Side-chain recognition between a minibinder and Pseudomonas DNA polymerase III subunit delta

The starting design was a helical minibinder of 94 residues, set against DNA polymerase III subunit delta from Pseudomonas. All structures and binding outcomes described here came from computational prediction, and none was measured.

Target sequence, possibly a single domain of the protein: MNQHDQAAGLRQWAQQRVAQPTLMLFGSAKEAALAEQTLERWHRQGQRWVGDPACWQVRAVDNYRSDLPERWGVWIDSDLDAFRRTFTTLRRLREQGGPVQVLALHAGFAQQGLLNNLREAVQRYLGVRLLLITETHT

Starting design: SAEKEVEELKDALGELIKQFHKLKKEGASAEKLKAVIKEAEVLYDKYTKLEPLVKGDHDEIIHKYFYLKSQGSVIDELEELKEETKKEEKKENN

Here is the predicted structure of the unmutated complex.
């Protein structure tokens, strides 16, 4: 269920056929730079939906507008307060009428417990489908 | 009322967080720390049954419970590292 649904959601999220797809990051320019590094990491790990990372435009904004591109992400820090901050950020995005499907961008694999807890909570309480990438380490 | 019960659960979760920090500062075992988290799971289960009966935003309960749950994940990771270290020390001594 989870792996299959995640893969289908990622394909749908990435399916726009724009030559330079845009990832809207609900956050700061600093977080946008970190998100770019994450896309590069996923590309190196063989995540085919990413394609060429140089083709992505990552735009940071701190307010939702309905005229912005449809692909949205959020940066998730690795500290123990990151759950509260990200949950609050996603509630704010939803209160502004933002999307119900959001890509989780993060520094890496060691955060899996936090990421899974966050996905559960935002789905249940905010109606947000947080897209988590299962990373394989070799 | 269901609203009063939700407020009591919030207060109880706050007390469990204080207890967790006290035990951690005292160097309590992973088992004792996880026991606090298990108590929090019981309180959270009660909240999930009350949630449909109350209105409003209960972010504080969600934040308190998932803070403790995330601490459990850290404890589990540290225990796994300790077991790996023990295995490596045994190999070197044998």
């Amino acid at each position: 269920m989870n792996q299959h649904d995640q893969a289908a959601g990622l394909r749908q999220w990435a399916q726009q056929r724009v030559a330079q797809p845009t990832l809207m990051l609900f956050g700061s320019a600093k977080e946008a730079a970190l998100a770019e590094q994450t896309l590069e990491r996923w590309h190196r790990q063989g995540q085919r939906w990413v394609g060429d990372p140089a083709c992505w435009q990552v735009r940071a904004v701190d307010n939702y507008r309905s005229d912005l591109p449809e692909r949205w992400g959020v940066w998730i820090d690795s500290d123990l307060d990151a759950f509260r901050r990200t949950f609050t950020t996603l509630r704010r995005l939803r209160e502004q009428g933002g999307p119900v499907q959001v890509l989780a961008l993060h520094a890496g694999f060691a955060q899996q417990g936090l990421l899974n807890n966050l996905r559960e909570a935002v789905q249940r309480y905010l109606g947000v489908r947080l897209l988590l990438i299962t990373e394989t380490h070799t | 009322s269901a609203e009063k019960e939700v407020e009591e659960l919030k207060d109880a979760l706050g007390e469990l967080i204080k207890q967790f920090h006290k035990l951690k500062k005292e160097g309590a075992s992973a088992e004792k720390l996880k026991a606090v988290i298990k108590e929090a799971e019981v309180l959270y289960d009660k909240y999930t049954k009350l949630e449909p009966l109350v209105k409003g935003d209960h972010d504080e309960i969600i934040h308190k419970y998932f803070y403790l749950k995330s601490q459990g994940s850290v404890i589990d990771e540290l225990e796994e590292l300790k077991e790996e270290t023990k295995k490596e020390e045994k190999k070197e001594n044998n």

The binder's third helix laid Ile62, His63 and Phe66 across a largely hydrophobic patch around target Phe83 and Phe87, then continued past target Asn117 and Gly113. Its second helix met target Arg124 and Tyr125, while binder Asp57 and Asp59 formed salt bridges with target Arg91. Each trial was made from, and compared with, the best design so far, called the current lead.

1. Q71F replaced a glutamine in the third helix that only grazed target Leu80. Computed binding went down, and the starting design remained the lead. The variant could not be placed reliably on the target, so no contacts were available to explain the loss.

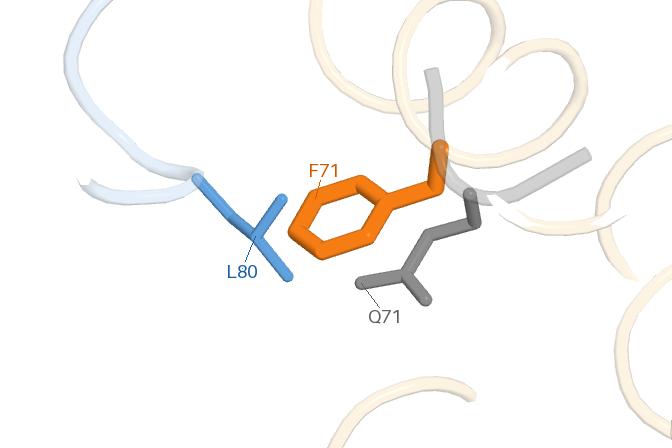
Q71F beside target Leu80, with the old side chain in gray, the new one in orange and the target in blue. Each close-up shows one of several predicted models, with close polar atoms joined by dashes; the text counts only contacts that most of the models share.

2. E51F changed a glutamate in the second helix that formed a salt bridge with target Arg124 and lay against Tyr125. The substitution was predicted to be deleterious and was dropped. No dependable bound structure emerged, but a phenyl ring cannot form the salt bridge and probably offered too little in exchange.

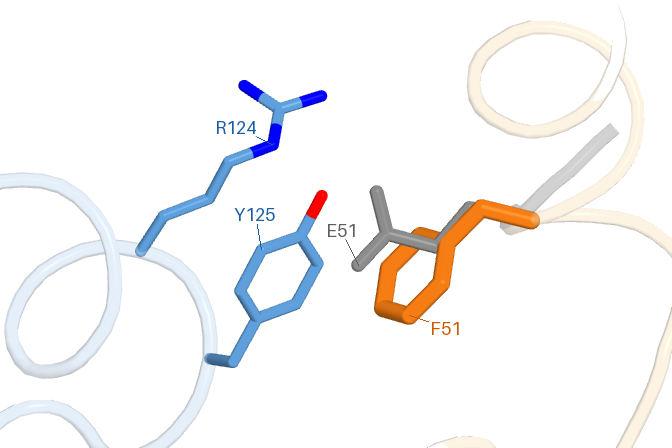
E51F with target Arg124 and Tyr125.

3. E51R altered the same glutamate, while D59E lengthened an aspartate that touched target Phe87 and paired with Arg91. The variant underperformed in silico and was set aside. Its position on the target was uncertain. A positive charge facing Arg124 or a displaced carboxylate near Arg91 could have been responsible.

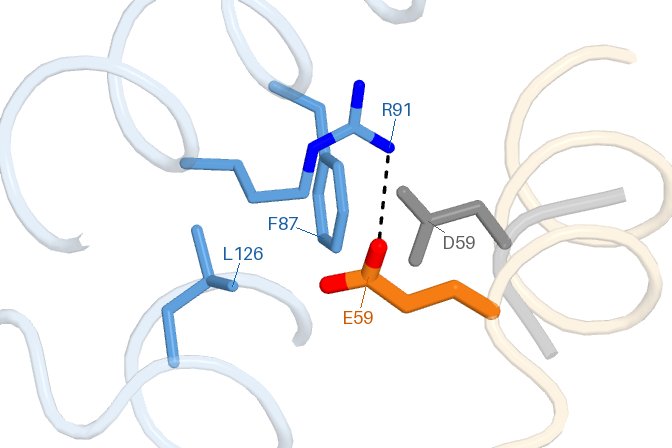
D59E with target Phe87, Arg91 and Leu126.

4. S70N exchanged a serine in the third helix that hydrogen-bonded to target Asn117. The modelled interaction got stronger, and the variant became the current lead. Asn70 kept the hydrogen bond and also reached target Leu114, suggesting that the longer amide added packing while still satisfying its polar partner.

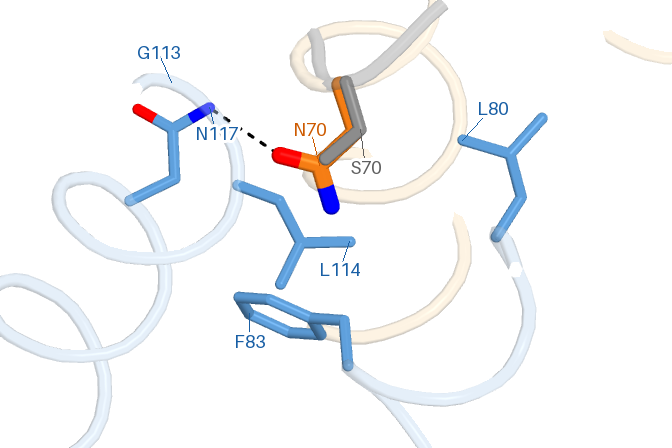
S70N among target Leu80, Phe83, Gly113, Leu114 and Asn117.

5. T48N and H63L replaced a threonine resting on target Arg124 and a histidine lying against target Arg84 and Phe87. Computed binding went up, and both were carried forward. Asn48 hydrogen-bonded to target Tyr125, and Leu63 added target Phe83 to the histidine's contacts. Elsewhere, binder Glu51 lost its hold on Arg124 and Tyr125, and Asp59 lost its packing against Arg91 but kept the salt bridge. Leucine plausibly suited the aromatic patch better, although neither substitution could be credited alone.

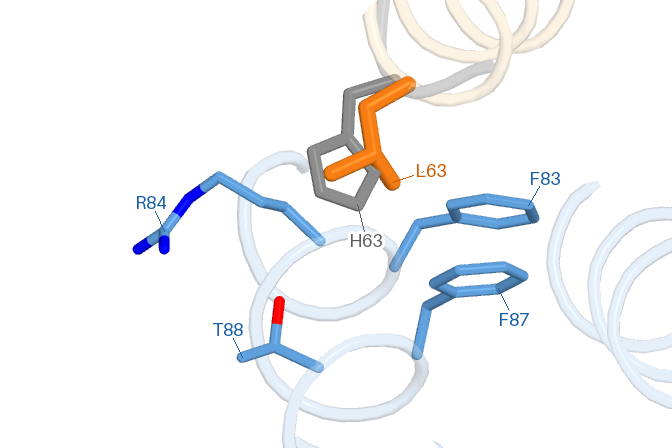
H63L with target Phe83, Arg84, Phe87 and Thr88.

6. K34D changed a lysine with no persistent target contact, and N70D changed the asparagine bonded to target Asn117. This variant was expected to be a much weaker binder and was not kept. It had no well-defined binding mode. Placing a carboxylate near hydrophobic residues may have carried a desolvation cost, but aspartate at position 34 could also have destabilized the second helix.

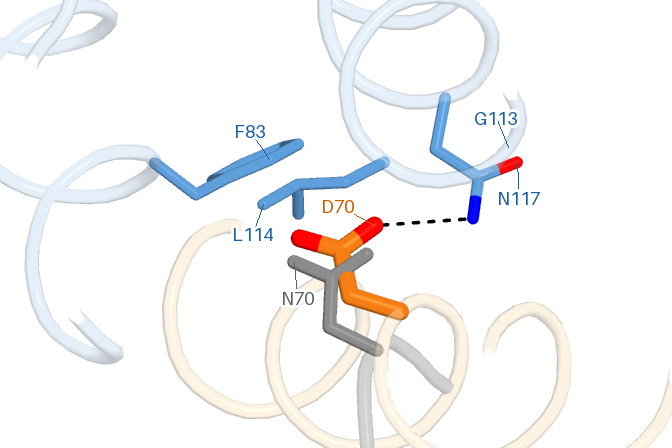
N70D with target Phe83, Gly113, Leu114 and Asn117.

7. I62M and Q71V replaced an isoleucine seated against target Phe87 and Tyr125 and the glutamine near target Leu80. Computed binding went down sharply, and the lead was unchanged. Met62 kept both aromatic partners, Val71 met Leu80, and binder Ser73 gained a hydrogen bond to target Asn117. Binder Asp57 no longer lay against target Arg91 or close to Glu95. These contacts did not explain so large a loss.

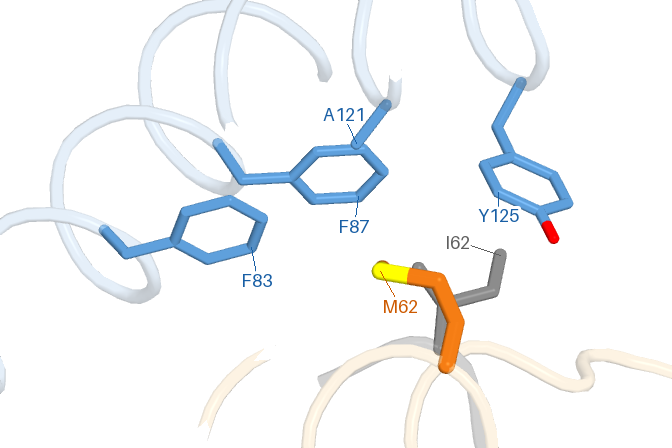
I62M with target Phe83, Phe87, Ala121 and Tyr125.

8. F66Y added a hydroxyl to the ring that lay on target Phe83, Asn117 and Ala121. The substitution was predicted to be neutral, so phenylalanine stayed. Tyr66 preserved those contacts and hydrogen-bonded to target Glu120. The new bond may only have repaid the cost of taking both groups away from water.

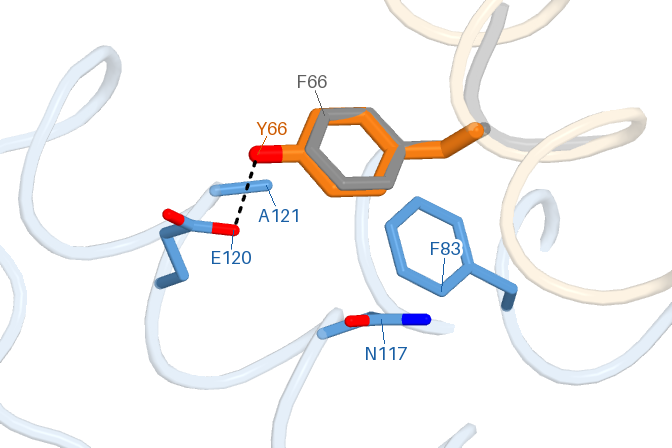
F66Y with target Phe83, Asn117, Glu120 and Ala121.

9. D57E and D59Q altered both aspartates paired with target Arg91. Asp57, in a loop, also sat near target Glu95, and Asp59 touched target Phe87. The modelled interaction got much weaker, and the pair was discarded. Glu57 retained its salt bridge and was no longer close to Glu95. Gln59 lay against Phe87 and Arg91, with hydrogen bonds to target Thr88 and Arg91 in place of a salt bridge. Neutral bonds were possibly a poor substitute for an ion pair, though the substitutions were not tested separately.

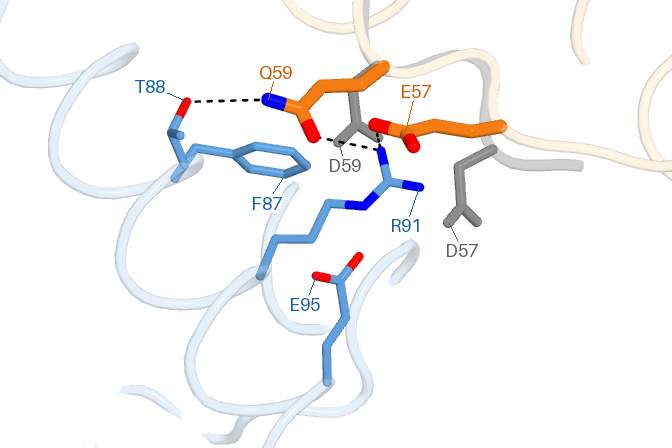
D59Q and D57E with target Phe87, Thr88, Arg91 and Glu95.

10. F66I removed the ring contacting target Phe83, Asn117 and Ala121, while N70F put a ring in place of the amide bonded to Asn117. The variant underperformed badly in silico, and the lead stood. No credible complex was obtained. Lost aromatic packing, a lost hydrogen bond and crowding at position 70 were all possible causes.

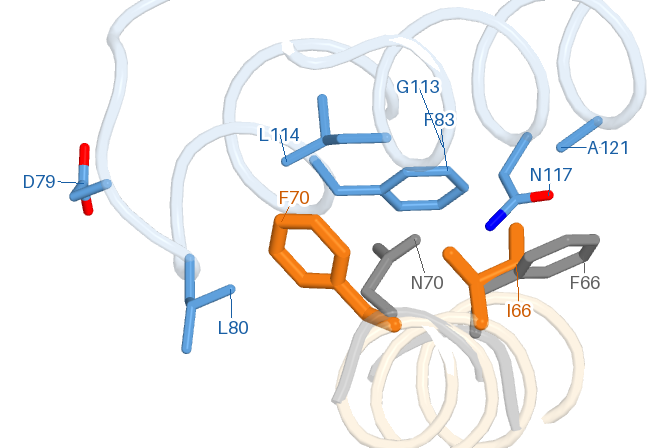
N70F and F66I, overlaid on the current lead's pose, with target residues including Phe83, Leu114, Asn117 and Ala121.

11. F66I was next made alone, again replacing the ring over target Phe83, Asn117 and Ala121. It was predicted to be strongly deleterious and was dropped. The bound arrangement was again unresolved, so this substitution was enough to cause a large loss without N70F. Since tyrosine had been tolerated, the site probably needed the reach and flat face of an aromatic ring, which the shorter, branched isoleucine lacked.

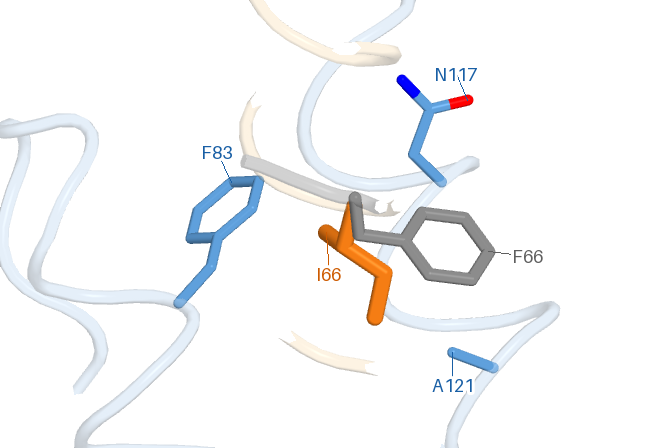
F66I with target Phe83, Asn117 and Ala121.

12. L63A shortened the leucine nestled against target Phe83, Arg84 and Phe87. Computed binding fell steeply, and leucine was retained. The variant found no clear seat on the target. A methyl group was presumably too small to cover the hydrophobic patch.

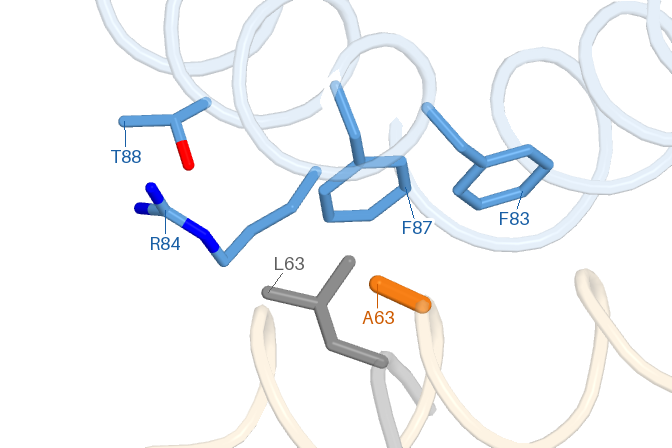
L63A with target Phe83, Arg84, Phe87 and Thr88.

13. L63W enlarged that same leucine, and N70S returned the asparagine bonded to target Asn117 to serine. The result was expected to be a far weaker binder, and neither substitution was kept. Trp63 touched the same residues as leucine, while Ser70 contacted target Leu114 and Asn117 without a hydrogen bond. Binder Phe66, Tyr67 and Ser73 gained contacts with target Glu120, Leu80 and Gly113, respectively. Reversing S70N probably contributed, and the indole may have fitted poorly, but their shares could not be separated.

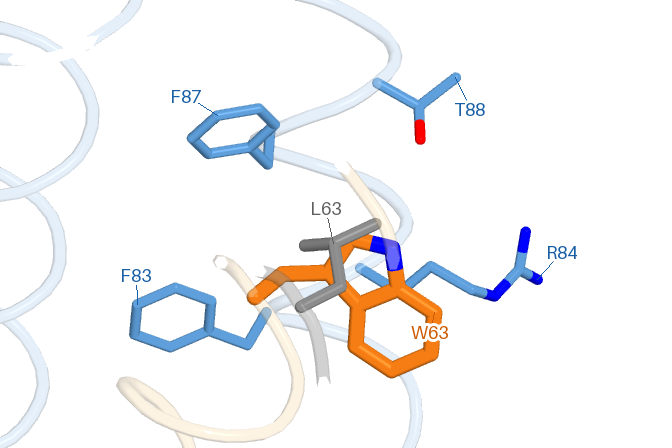
L63W with target Phe83, Arg84, Phe87 and Thr88.

14. E51R reversed the charge of a glutamate that had made no lasting target contact since trial 5. The variant outperformed the current lead in silico and replaced it. Arg51 lay against target Tyr125, so the likely gain was a long cationic side chain meeting an aromatic ring. In trial 3, the same substitution had removed an existing salt bridge and had come with D59E, and either difference could explain the opposite outcome.

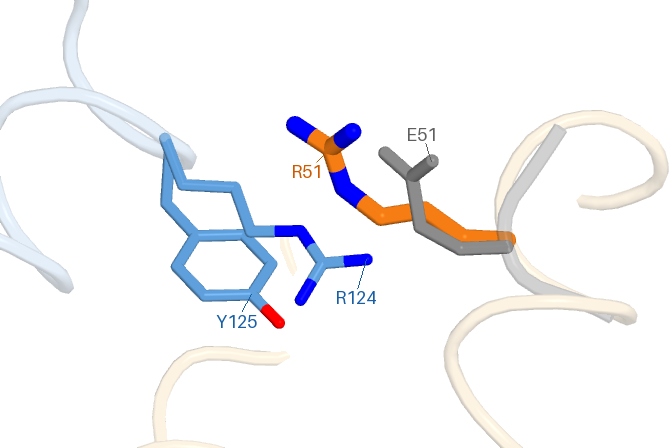
E51R with target Arg124 and Tyr125.

15. S73T added a methyl group to a serine that only brushed target Gly113 and Asn117. The substitution was predicted to be beneficial and was carried forward. Thr73 fitted against target Gly113 and Leu114 and hydrogen-bonded to Asn117. Binder Val74 also met Leu114, and Glu77 bonded to the backbone of Gly113. The small increase in bulk appeared to settle this stretch of helix onto the target.

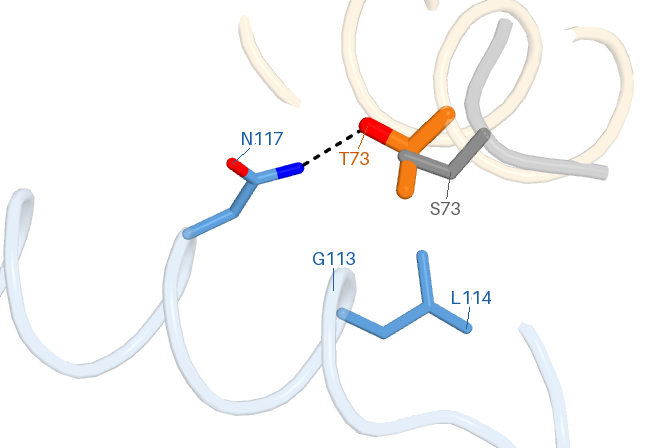
S73T with target Gly113, Leu114 and Asn117.

16. R51W replaced the arginine lying against target Tyr125. The modelled interaction got weaker, and arginine stayed. Trp51 still touched Tyr125, and binder Tyr47 now did too, so the contacts gave no clear cause. Together with E51F, the result suggested that this position near target Arg124 preferred a flexible, polar side chain to an aromatic one.

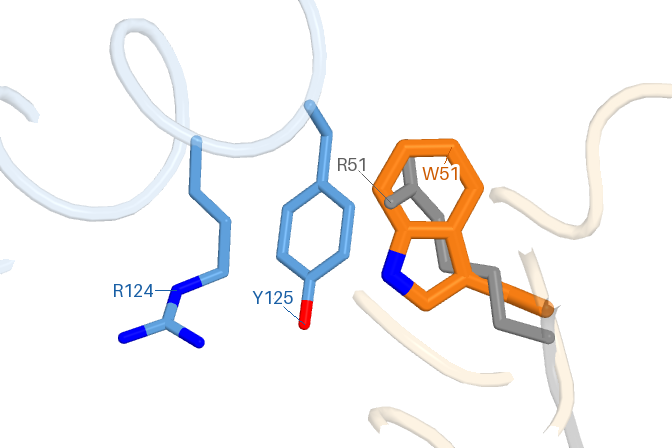
R51W with target Arg124 and Tyr125.

The best design overall was that of trial 15, which carried T48N, E51R, H63L, S70N and S73T. It was expected to be a far stronger binder than the starting design, and its interface was predicted with confidence.

Final design: SAEKEVEELKDALGELIKQFHKLKKEGASAEKLKAVIKEAEVLYDKYNKLRPLVKGDHDEIILKYFYLKNQGTVIDELEELKEETKKEEKKENN

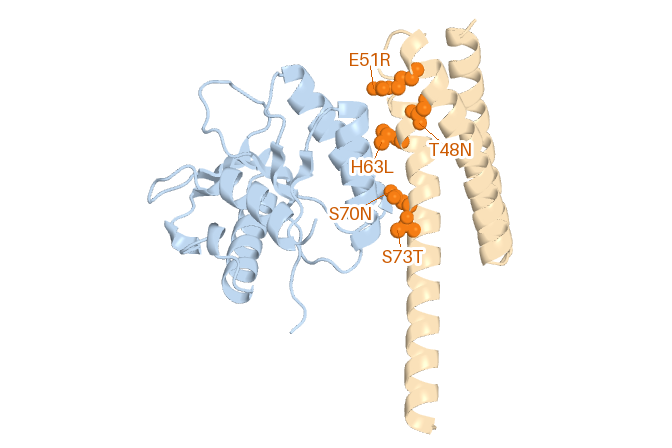
The whole final complex, with the target in pale blue, the binder in pale orange and the side chains that differ from the start as orange spheres.

For this target, the predictions favored a hydrophobic center bordered by polar contacts. At the center, binder Ile62, Leu63 and a phenylalanine or tyrosine at position 66 covered target Phe83, Phe87 and Ala121. Farther along the helix, Asn70 and Thr73 each combined a hydrogen bond to target Asn117 with packing against Leu114, supported by binder Val74 and Glu77. Target Tyr125 was met by hydrogen bonds from binder Tyr44 and Asn48 and by the side chain of Arg51, while target Arg91 was paired with binder Asp57 and Asp59.

The predictions disfavored alanine at binder position 63, isoleucine at 66, phenylalanine or tryptophan at 51, and phenylalanine at 71. They also argued against altering Ile62, the two aspartates or Asn70, and against tryptophan at 63, although that evidence came only from paired substitutions. Additional contacts did not by themselves raise computed binding, so the size and polarity of a side chain appeared to matter more than how many neighbors it touched.